# Antibody recognition of a LytTR family regulator

The target is a LytTR family transcriptional regulator from Dyella tabacisoli, possibly a single domain of the full protein. The binding site lies mostly on strands, where nonpolar W14, A56, V83 and V84 sit among charged residues such as E16, K67, E75 and R85.

Target sequence: MCSQTPVALDQVDWLETQSNYLALHIGDATFLICQIIKAFETQLDPRQFARVHRRAMVSLYNIQDLKPRINGDAELRLRTGQVVRVSRSY

Starting antibody Fv: VH: EVQLVESGGSVVQPGRALRLSCAASGITFSDYYMYWVRQAPGKGLEWLGVIDSDGSNTYYADSVKGRFTISRDNSKNTLYLQMNSLRIEDTAVYYCAKDGEDGFPPGFAMDVWGQGTTVTVSS VL: QSVLTQPRSVSGSPGQSVTISCTGTSSDVGLLLYVSWYQQHPGKAPKFMIYDVSNRASGVPDRFSGSKSGNTASLIISGLQAEDEADYYCSSKARTNTAVFGGGTQLTVL

Predicted starting complex, target first:
């Protein structure tokens, strides 16, 4: 079920695909919106958000560190402690 | 073929410490998050914790936080579980498990498991 | 008692279908992110069956399927066979970088 919930995008730490929804993560809270990630990406400021995986985007302001992996991927740790994989293609 | 083999389980008294090992083969061990899971006799599975691929970050279930420490030695393809201040309720079979290759963001999918090592905490 | 609630037991006859539910009972798991299912025969390690709600692990027959609706994930086993008699566990992401298992369901094939 898709619902329009107002979400301040400057509060979003990261987002990921979840079945037919996008899950927007704000701290410990998660909000589901009816969007596909490719379309949603075009609506976001690329200075504030980056696509890091085919399934994920992160807020650049919320990155704590980046750790490369041997296979060429990387892992981002956000200020909340959340880890998000960065694929080589992104 | 990926294989995980746990060892180090024994019978110990409450309050003692014990270190478990998990030897991995058939993978590039340093690419993967690794898990510990336990199962008390006649009970269900209990997720204990996870360690990232280079060992920099670990995350624990509340039930063991502060008493158990997960570590790894990627040069030896070995995962460890250090268990301190053991209690009778820590009696269980302890499994190590590998994060699945399809997980995202770290997928919390345990795709390969060891056969387990038994820890008995008894007076 | 897990924050993921599964029925204690289910049963079915050979050839029938059964559904095993996994319901999130707290805000930590209510959205059921990254649901996986595991099969465990007595005396054996758990076997990886389903990941990311509905994807079958390699080698798992297509009579095993997974789905999610609201705060409930389901494992559906069609065409029951005697070898399916086992314990089944769901798991889900809980808090940041952690996971939990459901309490497990004993499937009996009559």
């Amino acid at each position: 079920m898709c619902s329009q919930t107002p979400v301040a995008l400057d509060q979003v730490d990261w987002l990921e695909t979840q079945s037919n929804y996008l899950a927007l993560h704000i701290g410990d809270a998660t909000f589901l919106i009816c969007q596909i990630i490719k379309a949603f990406e075009t609506q976001l400021d690329p200075r504030q958000f980056a696509r890091v995986h085919r399934r994920a985007m992160v807020s650049l302001y919320n990155i704590q560190d980046l750790k490369p992996r041997i296979n060429g991927d990387a892992e981002l740790r956000l200020r909340t402690g959340q880890v998000v994989r960065v694929s080589r293609s992104y | 073929e990926v294989q995980l083999v746990e060892s180090g389980g024994s019978v110990v008294q409450p309050g003692r410490a014990l270190r478990l090992s998990c030897a991995a083969s058939g993978i590039t061990f340093s690419d993967y998050y690794m898990y510990w899971v336990r199962q008390a006799p006649g009970k269900g599975l209990e997720w204990l914790g996870v360690i990232d691929s280079d060992g920099s970050n670990t995350y624990y279930a509340d039930s063991v936080k502060g008493r158990f420490t997960i570590s790894r030695d990627n040069s030896k393809n070995t995962l460890y579980l250090q268990m301190n201040s053991l209690r009778i309720e820590d009696t269980a079979v302890y499994y190590c498990a590998k994060d699945g290759e399809d997980g995202f963001p770290p997928g919390f999918a345990m795709d390969v498991w060891g056969q387990g090592t038994t820890v008995t905490v008894s007076s | 008692q897990s924050v993921l609630t599964q029925p204690r037991s289910v049963s079915g006859s050979p050839g029938q279908s059964v559904t095993i539910s996994c319901t999130g009972t707290s805000s930590d798991v209510g959205l059921l992110l990254y649901v996986s299912w595991y099969q465990q025969h007595p005396g054996k390690a758990p076997k990886f069956m389903i990941y990311d709600v509905s994807n079958r692990a390699s080698g798992v027959p297509d009579r095993f399927s997974g789905s999610k609706s609201g705060n409930t994930a389901s494992l559906i086993i069609s065409g029951l066979q005697a070898e399916d008699e086992a314990d089944y566990y769901c798991s889900s992401k809980a808090r940041t970088n952690t996971a939990v298992f459901g309490g497990g369901t004993q499937l009996t094939v009559l």

Binder residues are marked HC (heavy chain) or LC (light chain), and unmarked residues belong to the target. Numbering runs sequentially along each chain. All structures and binding outcomes here are computed rather than measured. Each step modifies the current lead, initially the starting Fv, and is compared with it.

## HC Y33->W + HC E101->W

Predicted affinity following HC Y33->W + HC E101->W turns out higher. In CDR-H1, HC W33 keeps the tyrosine's packing on E75 and V83 and adds a hydrogen bond to E75. In CDR-H3, HC E101 only grazes R85, whereas tryptophan lies against R69, D73 and R85 and hydrogen-bonds to D73. Indole's broad face and NH donor plausibly suit these charged surfaces. The pair enters the current lead.

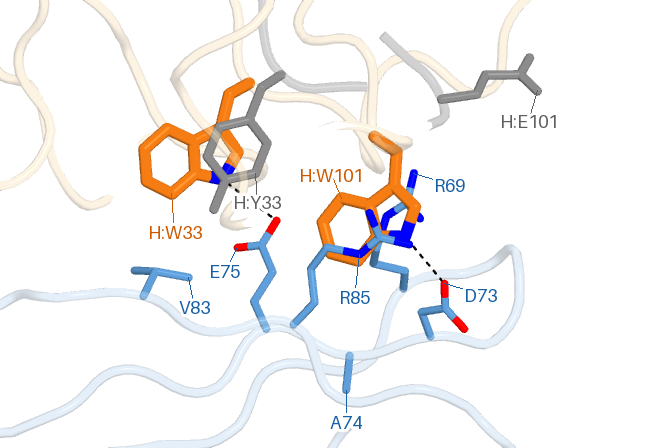
HC E101->W + HC Y33->W near R69, D73, E75 and R85, with old side chains gray, new ones orange and target residues blue. Each close-up shows one of several predicted models, with close polar atoms joined by dashes; the text follows the consensus of the predictions, so the two can differ.

## HC S30->G + HC P106->L

After HC S30->G + HC P106->L, the binder is expected to lose affinity. Glycine gives up a marginal touch on I70. HC P106 rests on V83 and R85, while leucine meets E75 instead; proline may also help shape CDR-H3. Neither substitution is kept.

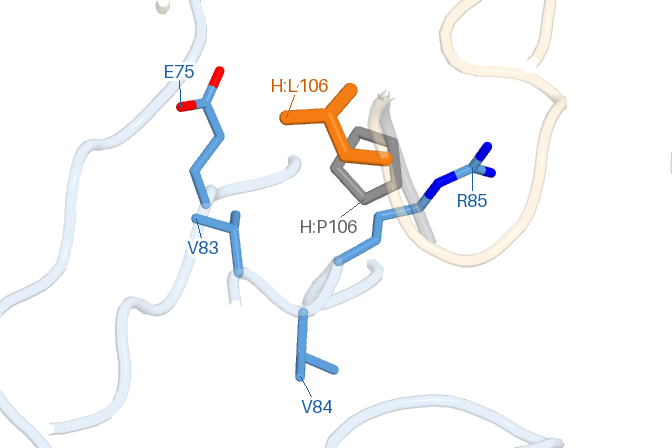
HC P106->L beside E75, V83 and R85.

## HC N57->D + HC F104->Y

With HC N57->D + HC F104->Y, the binder is predicted to bind far less readily, and no reliable complex emerges. In the current lead, HC N57 of CDR-H2 leans on R77, and HC F104 nestles among W14, H53, R55, A56, V84 and R85. That pocket may lack room for a hydroxyl. The pair is dropped.

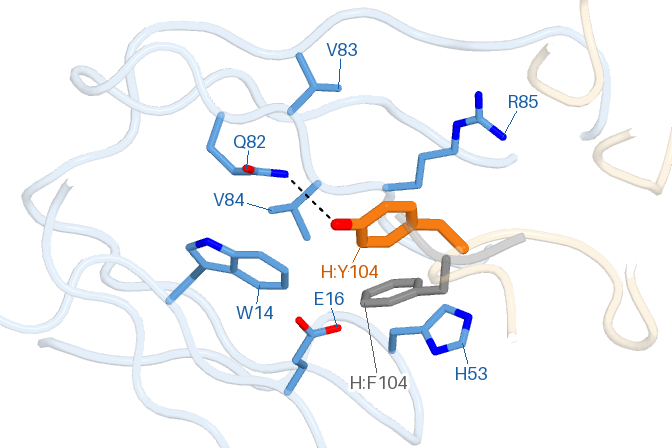
HC F104->Y near W14, H53, V84 and R85.

## HC Y32->R + HC N57->Q + HC F104->L + LC Y34->G

Seemingly, this variant's modelled affinity is far below that of the current lead. HC Q57 adds a hydrogen bond to R77, but HC R32 brings like charge near R69, and HC L104 no longer reaches W14 or R55. In CDR-L1, glycine forfeits the hydrogen bond and packing of LC Y34 with E16. Any of these costs could contribute, and the set is discarded.

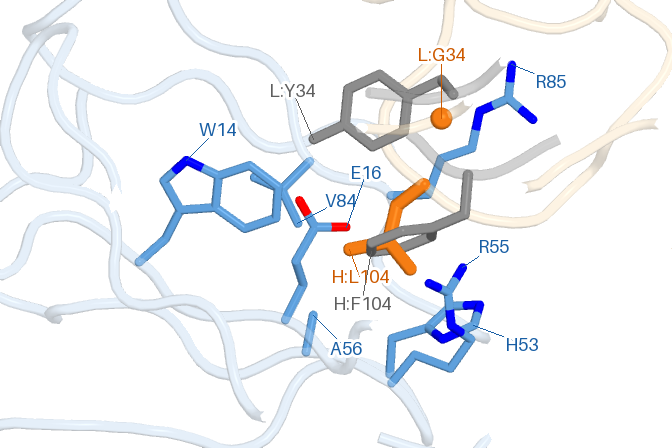
HC F104->L + LC Y34->G near W14, E16, H53 and R55.

## HC W101->D + HC P106->K

The predicted effect of HC W101->D + HC P106->K on binding is strongly negative. The model cannot place the binder with confidence. Aspartate lacks the ring that covers R69 and R85, and lysine puts positive charge where proline meets V83 and R85, both plausible liabilities. The current lead stands.

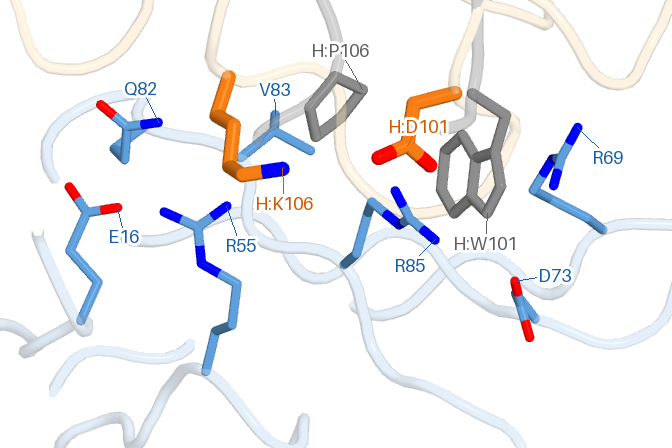
HC W101->D + HC P106->K laid onto the earlier design's pose, near R69, D73, V83 and R85.

## HC D31->S + HC Y59->D

Computed affinity following HC D31->S + HC Y59->D turns out about unchanged. HC D31 hydrogen-bonds along the R69 to N71 stretch, which serine merely brushes, and HC D59 loses the tyrosine's faint touch on G81. Those CDR-H1 bonds may be worth little, perhaps because water competes for them. The pair is not adopted.

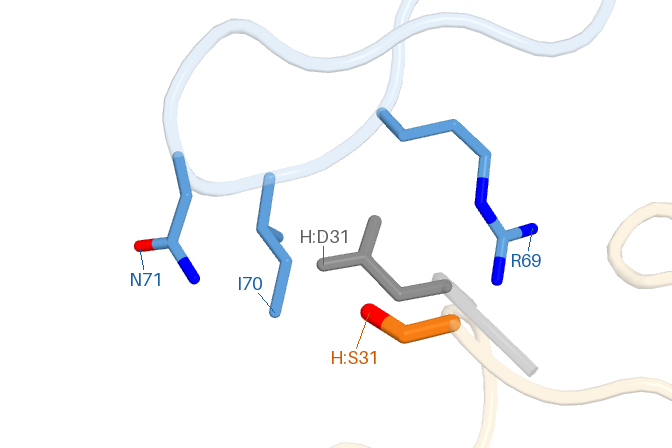
HC D31->S beside R69, I70 and N71.

## HC W101->E + HC P106->K

After HC W101->E + HC P106->K, the prediction shows a large loss in affinity, with no dependable binding mode. The longer acid does not rescue the combination. Because the starting Fv engages the target with HC E101, suspicion falls on the lysine, although it is never tested alone. Both are set aside.

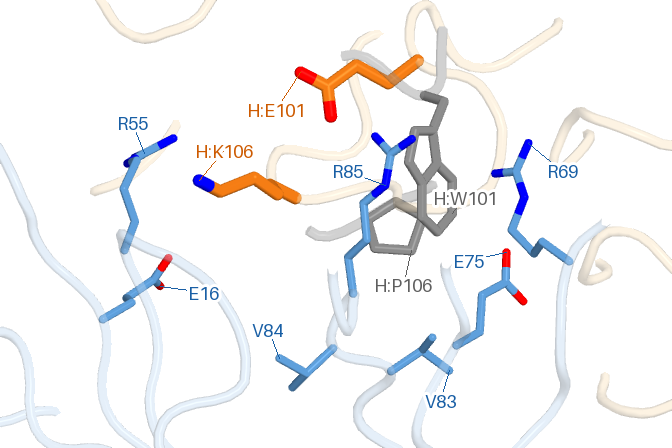
HC W101->E + HC P106->K near R69, V83 and R85.

## HC W33->Y + HC W101->L

Carrying HC W33->Y + HC W101->L, the binder is expected to bind less readily. HC Y33 holds E75 but lets go of V83. HC L101 scarcely reaches R85 and leaves R69 and D73, suggesting that hydrophobicity alone cannot replace the indole. Both tryptophans stay.

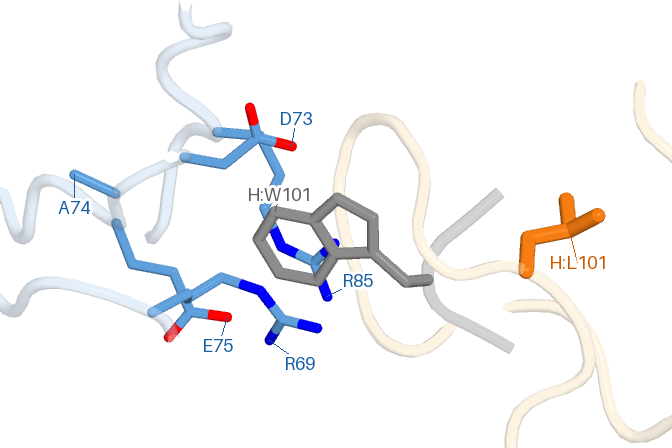
HC W101->L near R69, D73 and R85.

## HC Y32->R + LC Y34->F

The HC Y32->R + LC Y34->F variant's computed affinity appears much lower. HC Y32 sits lightly by R69 and N71, whereas arginine faces the positive charges of R69 and R85. LC F34 still touches E16 but has no hydroxyl to bond with it. Repulsion and the missing bond probably share the cost, and neither substitution is retained.

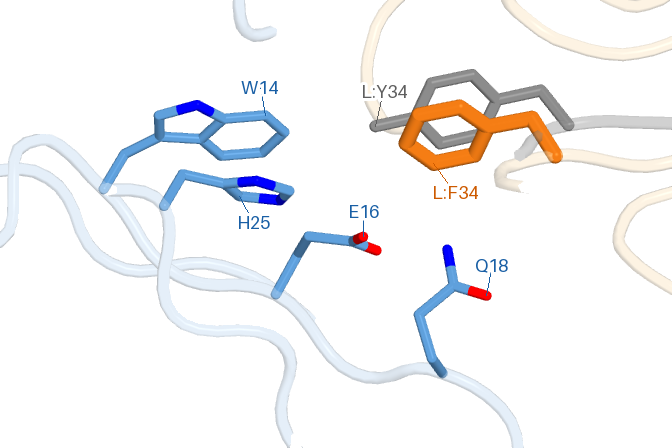
LC Y34->F near W14, E16 and Q18.

## LC Y34->F + LC T96->W

The modelled effect of LC Y34->F + LC T96->W is sharply negative, leaving no credible complex. The hydroxyl serving E16 is again absent, and tryptophan may be too bulky where LC T96 of CDR-L3 fits against G81 and Q82. The current lead is unchanged.

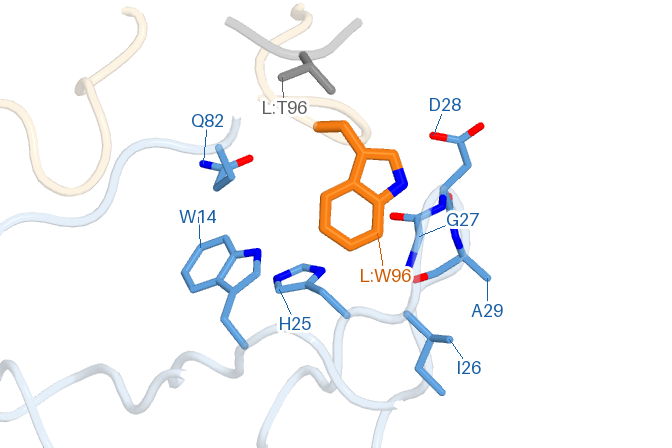
LC T96->W near H25, D28 and Q82.

## HC D102->L + HC F104->L + LC Y34->L + LC D52->N

Predicted affinity following these four substitutions turns out far lower. HC L102, like the aspartate, only skims R85. HC L104 stays in the pocket but misses W14 and V84. LC L34 loses E16, and neutralizing LC D52 in CDR-L2 removes its salt bridge to R55. Neighboring anchors seem to fail together, and none of the four is kept.

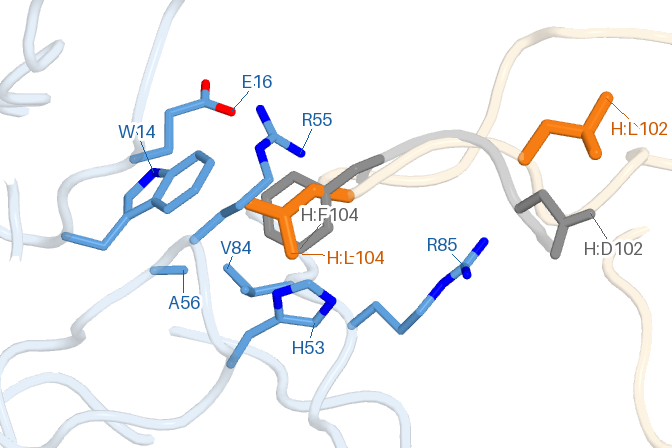
HC F104->L + HC D102->L near W14, H53, V84 and R85.

## HC S53->R + HC G100->N + HC G103->S + LC N97->H

After these four substitutions, the binder is predicted to gain affinity. HC S53 offers E75 a hydrogen bond; arginine forms a salt bridge there and reaches the backbone of K67 and P68. LC H97 trades the asparagine's bond to the G81 backbone for packing and hydrogen bonds with Q82 and V83. HC N100 makes no lasting contact, and HC S103 preserves a backbone bond to R85. The arginine and histidine are the likeliest contributors, but all four join the current lead.

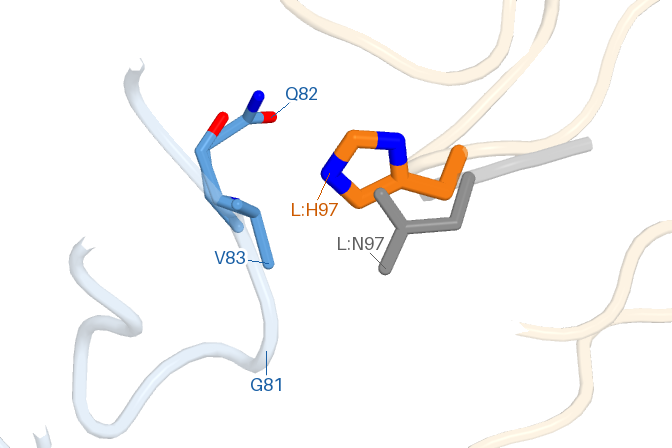
LC N97->H beside G81, Q82 and V83.

## HC R53->L + HC Y59->W + HC F104->K + LC D52->S

So substituted, the binder is expected to bind far less readily, and its placement is uncertain. The groups that bridge to E75 and R55 are gone, and tryptophan replaces HC Y59, which now bonds to the G81 backbone. HC K104 would bring positive charge into a partly nonpolar pocket flanked by R55 and R85. The set is dropped.

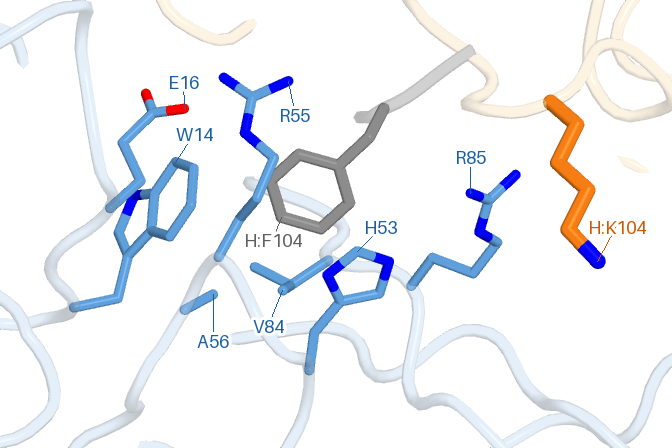
HC F104->K laid onto the earlier design's pose, near W14, R55, V84 and R85.

## HC N57->T + HC P106->N + LC L31->G + LC R95->S

This variant's affinity, as modelled, seems lower than the current lead's. HC T57 loses R77, LC G31 abandons the leucine's packing on T30 and L32, and LC S95 leaves D28. HC N106 keeps V83 and gains a backbone bond to R85, but drops E75. The shortened side chains probably thin the interface, and nothing is carried forward.

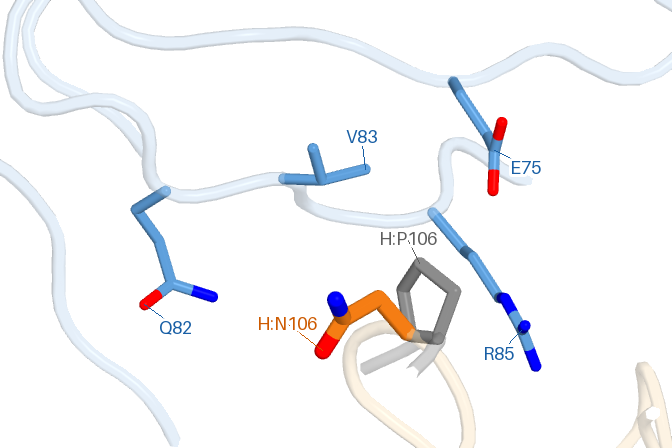
HC P106->N near E75, V83 and R85.

## HC W33->Y + HC N57->T

The computed effect of HC W33->Y + HC N57->T is negative. Tyrosine again bonds to E75 without covering V83, while threonine keeps a hydrogen bond to R77 but loses the packing. Polar contacts alone apparently do not suffice, so the current lead stays.

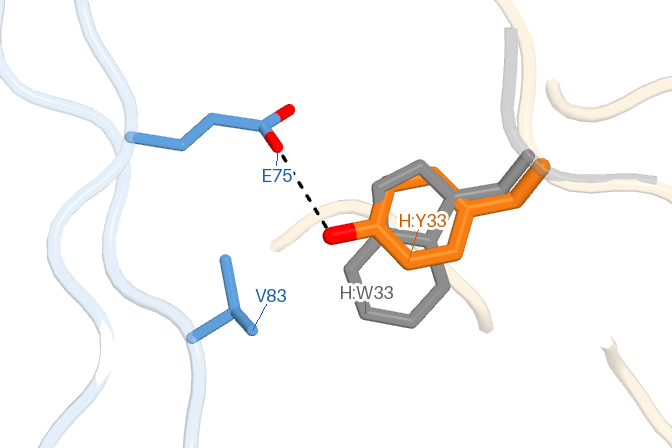
HC W33->Y beside E75 and V83.

## HC N57->W + LC L32->I

Binding affinity following HC N57->W + LC L32->I turns out higher in the model. HC N57 engages only R77; tryptophan gives up that hydrogen bond and spreads over D65, K67, E75, R77 and V83. LC 32 has no stable target contact in either form, so the broad ring is the likelier cause. Both enter the current lead.

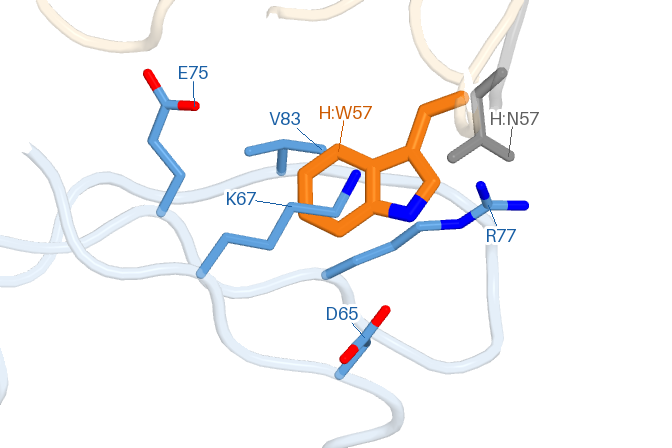
HC N57->W against D65, K67, E75, R77 and V83.

## HC W57->T + LC H97->Y

After HC W57->T + LC H97->Y, a loss in affinity is expected. LC Y97 reproduces the histidine's contacts with Q82 and V83, whereas HC T57 exchanges extensive packing for a hydrogen bond to R77. The lost coverage probably explains the decline. Neither is kept.

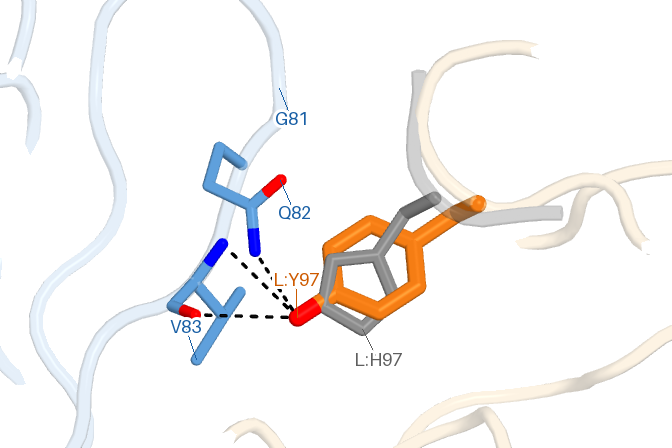
LC H97->Y beside G81, Q82 and V83.

## HC Y59->N + LC V29->I

With HC Y59->N + LC V29->I, the binder is predicted to bind much less readily. Asparagine loses the tyrosine's packing and hydrogen bond at G81, and nearby HC W57 slips off D65 and K67. LC 29 stays clear of the target, though an internal effect is possible. The earlier tolerance of HC Y59->D suggests that the tyrosine matters only once it engages G81. The pair is discarded.

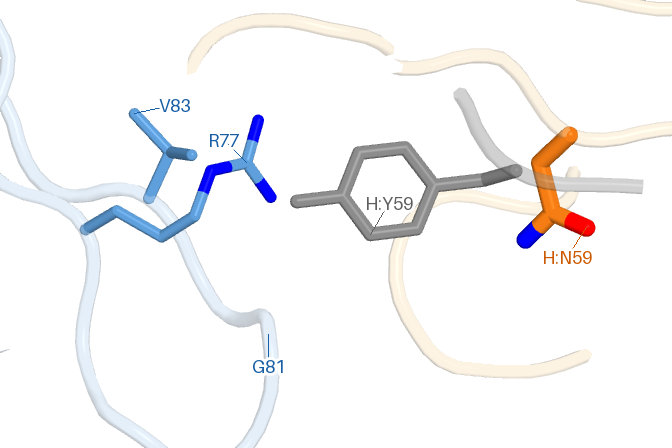
HC Y59->N near R77, G81 and V83.

## The resulting design

The best design is the lead formed by HC N57->W + LC L32->I. It also carries HC Y33->W + HC S53->R + HC G100->N + HC E101->W + HC G103->S + LC N97->H. Its modelled interface is confident, and its predicted binding is far stronger than the starting Fv's.

Final sequence: VH: EVQLVESGGSVVQPGRALRLSCAASGITFSDYWMYWVRQAPGKGLEWLGVIDRDGSWTYYADSVKGRFTISRDNSKNTLYLQMNSLRIEDTAVYYCAKDNWDSFPPGFAMDVWGQGTTVTVSS VL: QSVLTQPRSVSGSPGQSVTISCTGTSSDVGLILYVSWYQQHPGKAPKFMIYDVSNRASGVPDRFSGSKSGNTASLIISGLQAEDEADYYCSSKARTHTAVFGGGTQLTVL

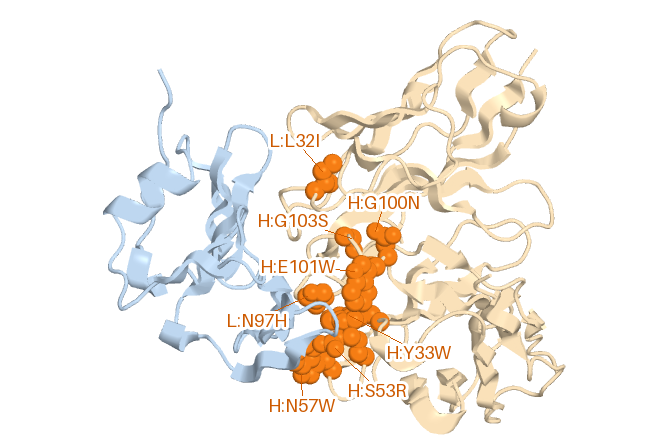
The final complex, with the target pale blue, the binder pale orange and side chains that differ from the start as orange spheres.

## What this target asks of a binder

Since substitutions come in groups, individual roles remain inferences. The predictions favor broad aromatic side chains: HC W33 over E75 and V83, HC W57 across K67 and R77, HC W101 against R69, and HC F104 in the pocket between W14 and V84. Compact HC P106 and LC T96 fit beside V83 and G81.

They also favor well-placed polar partners: HC R53 for E75, HC D52 and HC D54 for K67, LC D52 for R55, LC Y34 for E16, HC Y59 for the G81 backbone, and LC H97 for Q82 and V83.

They argue against positive charge at HC 32, HC 104 or HC 106, near the target's arginines, and against shrinking the aromatic anchors, adding a hydroxyl at HC 104 or removing the one at LC 34.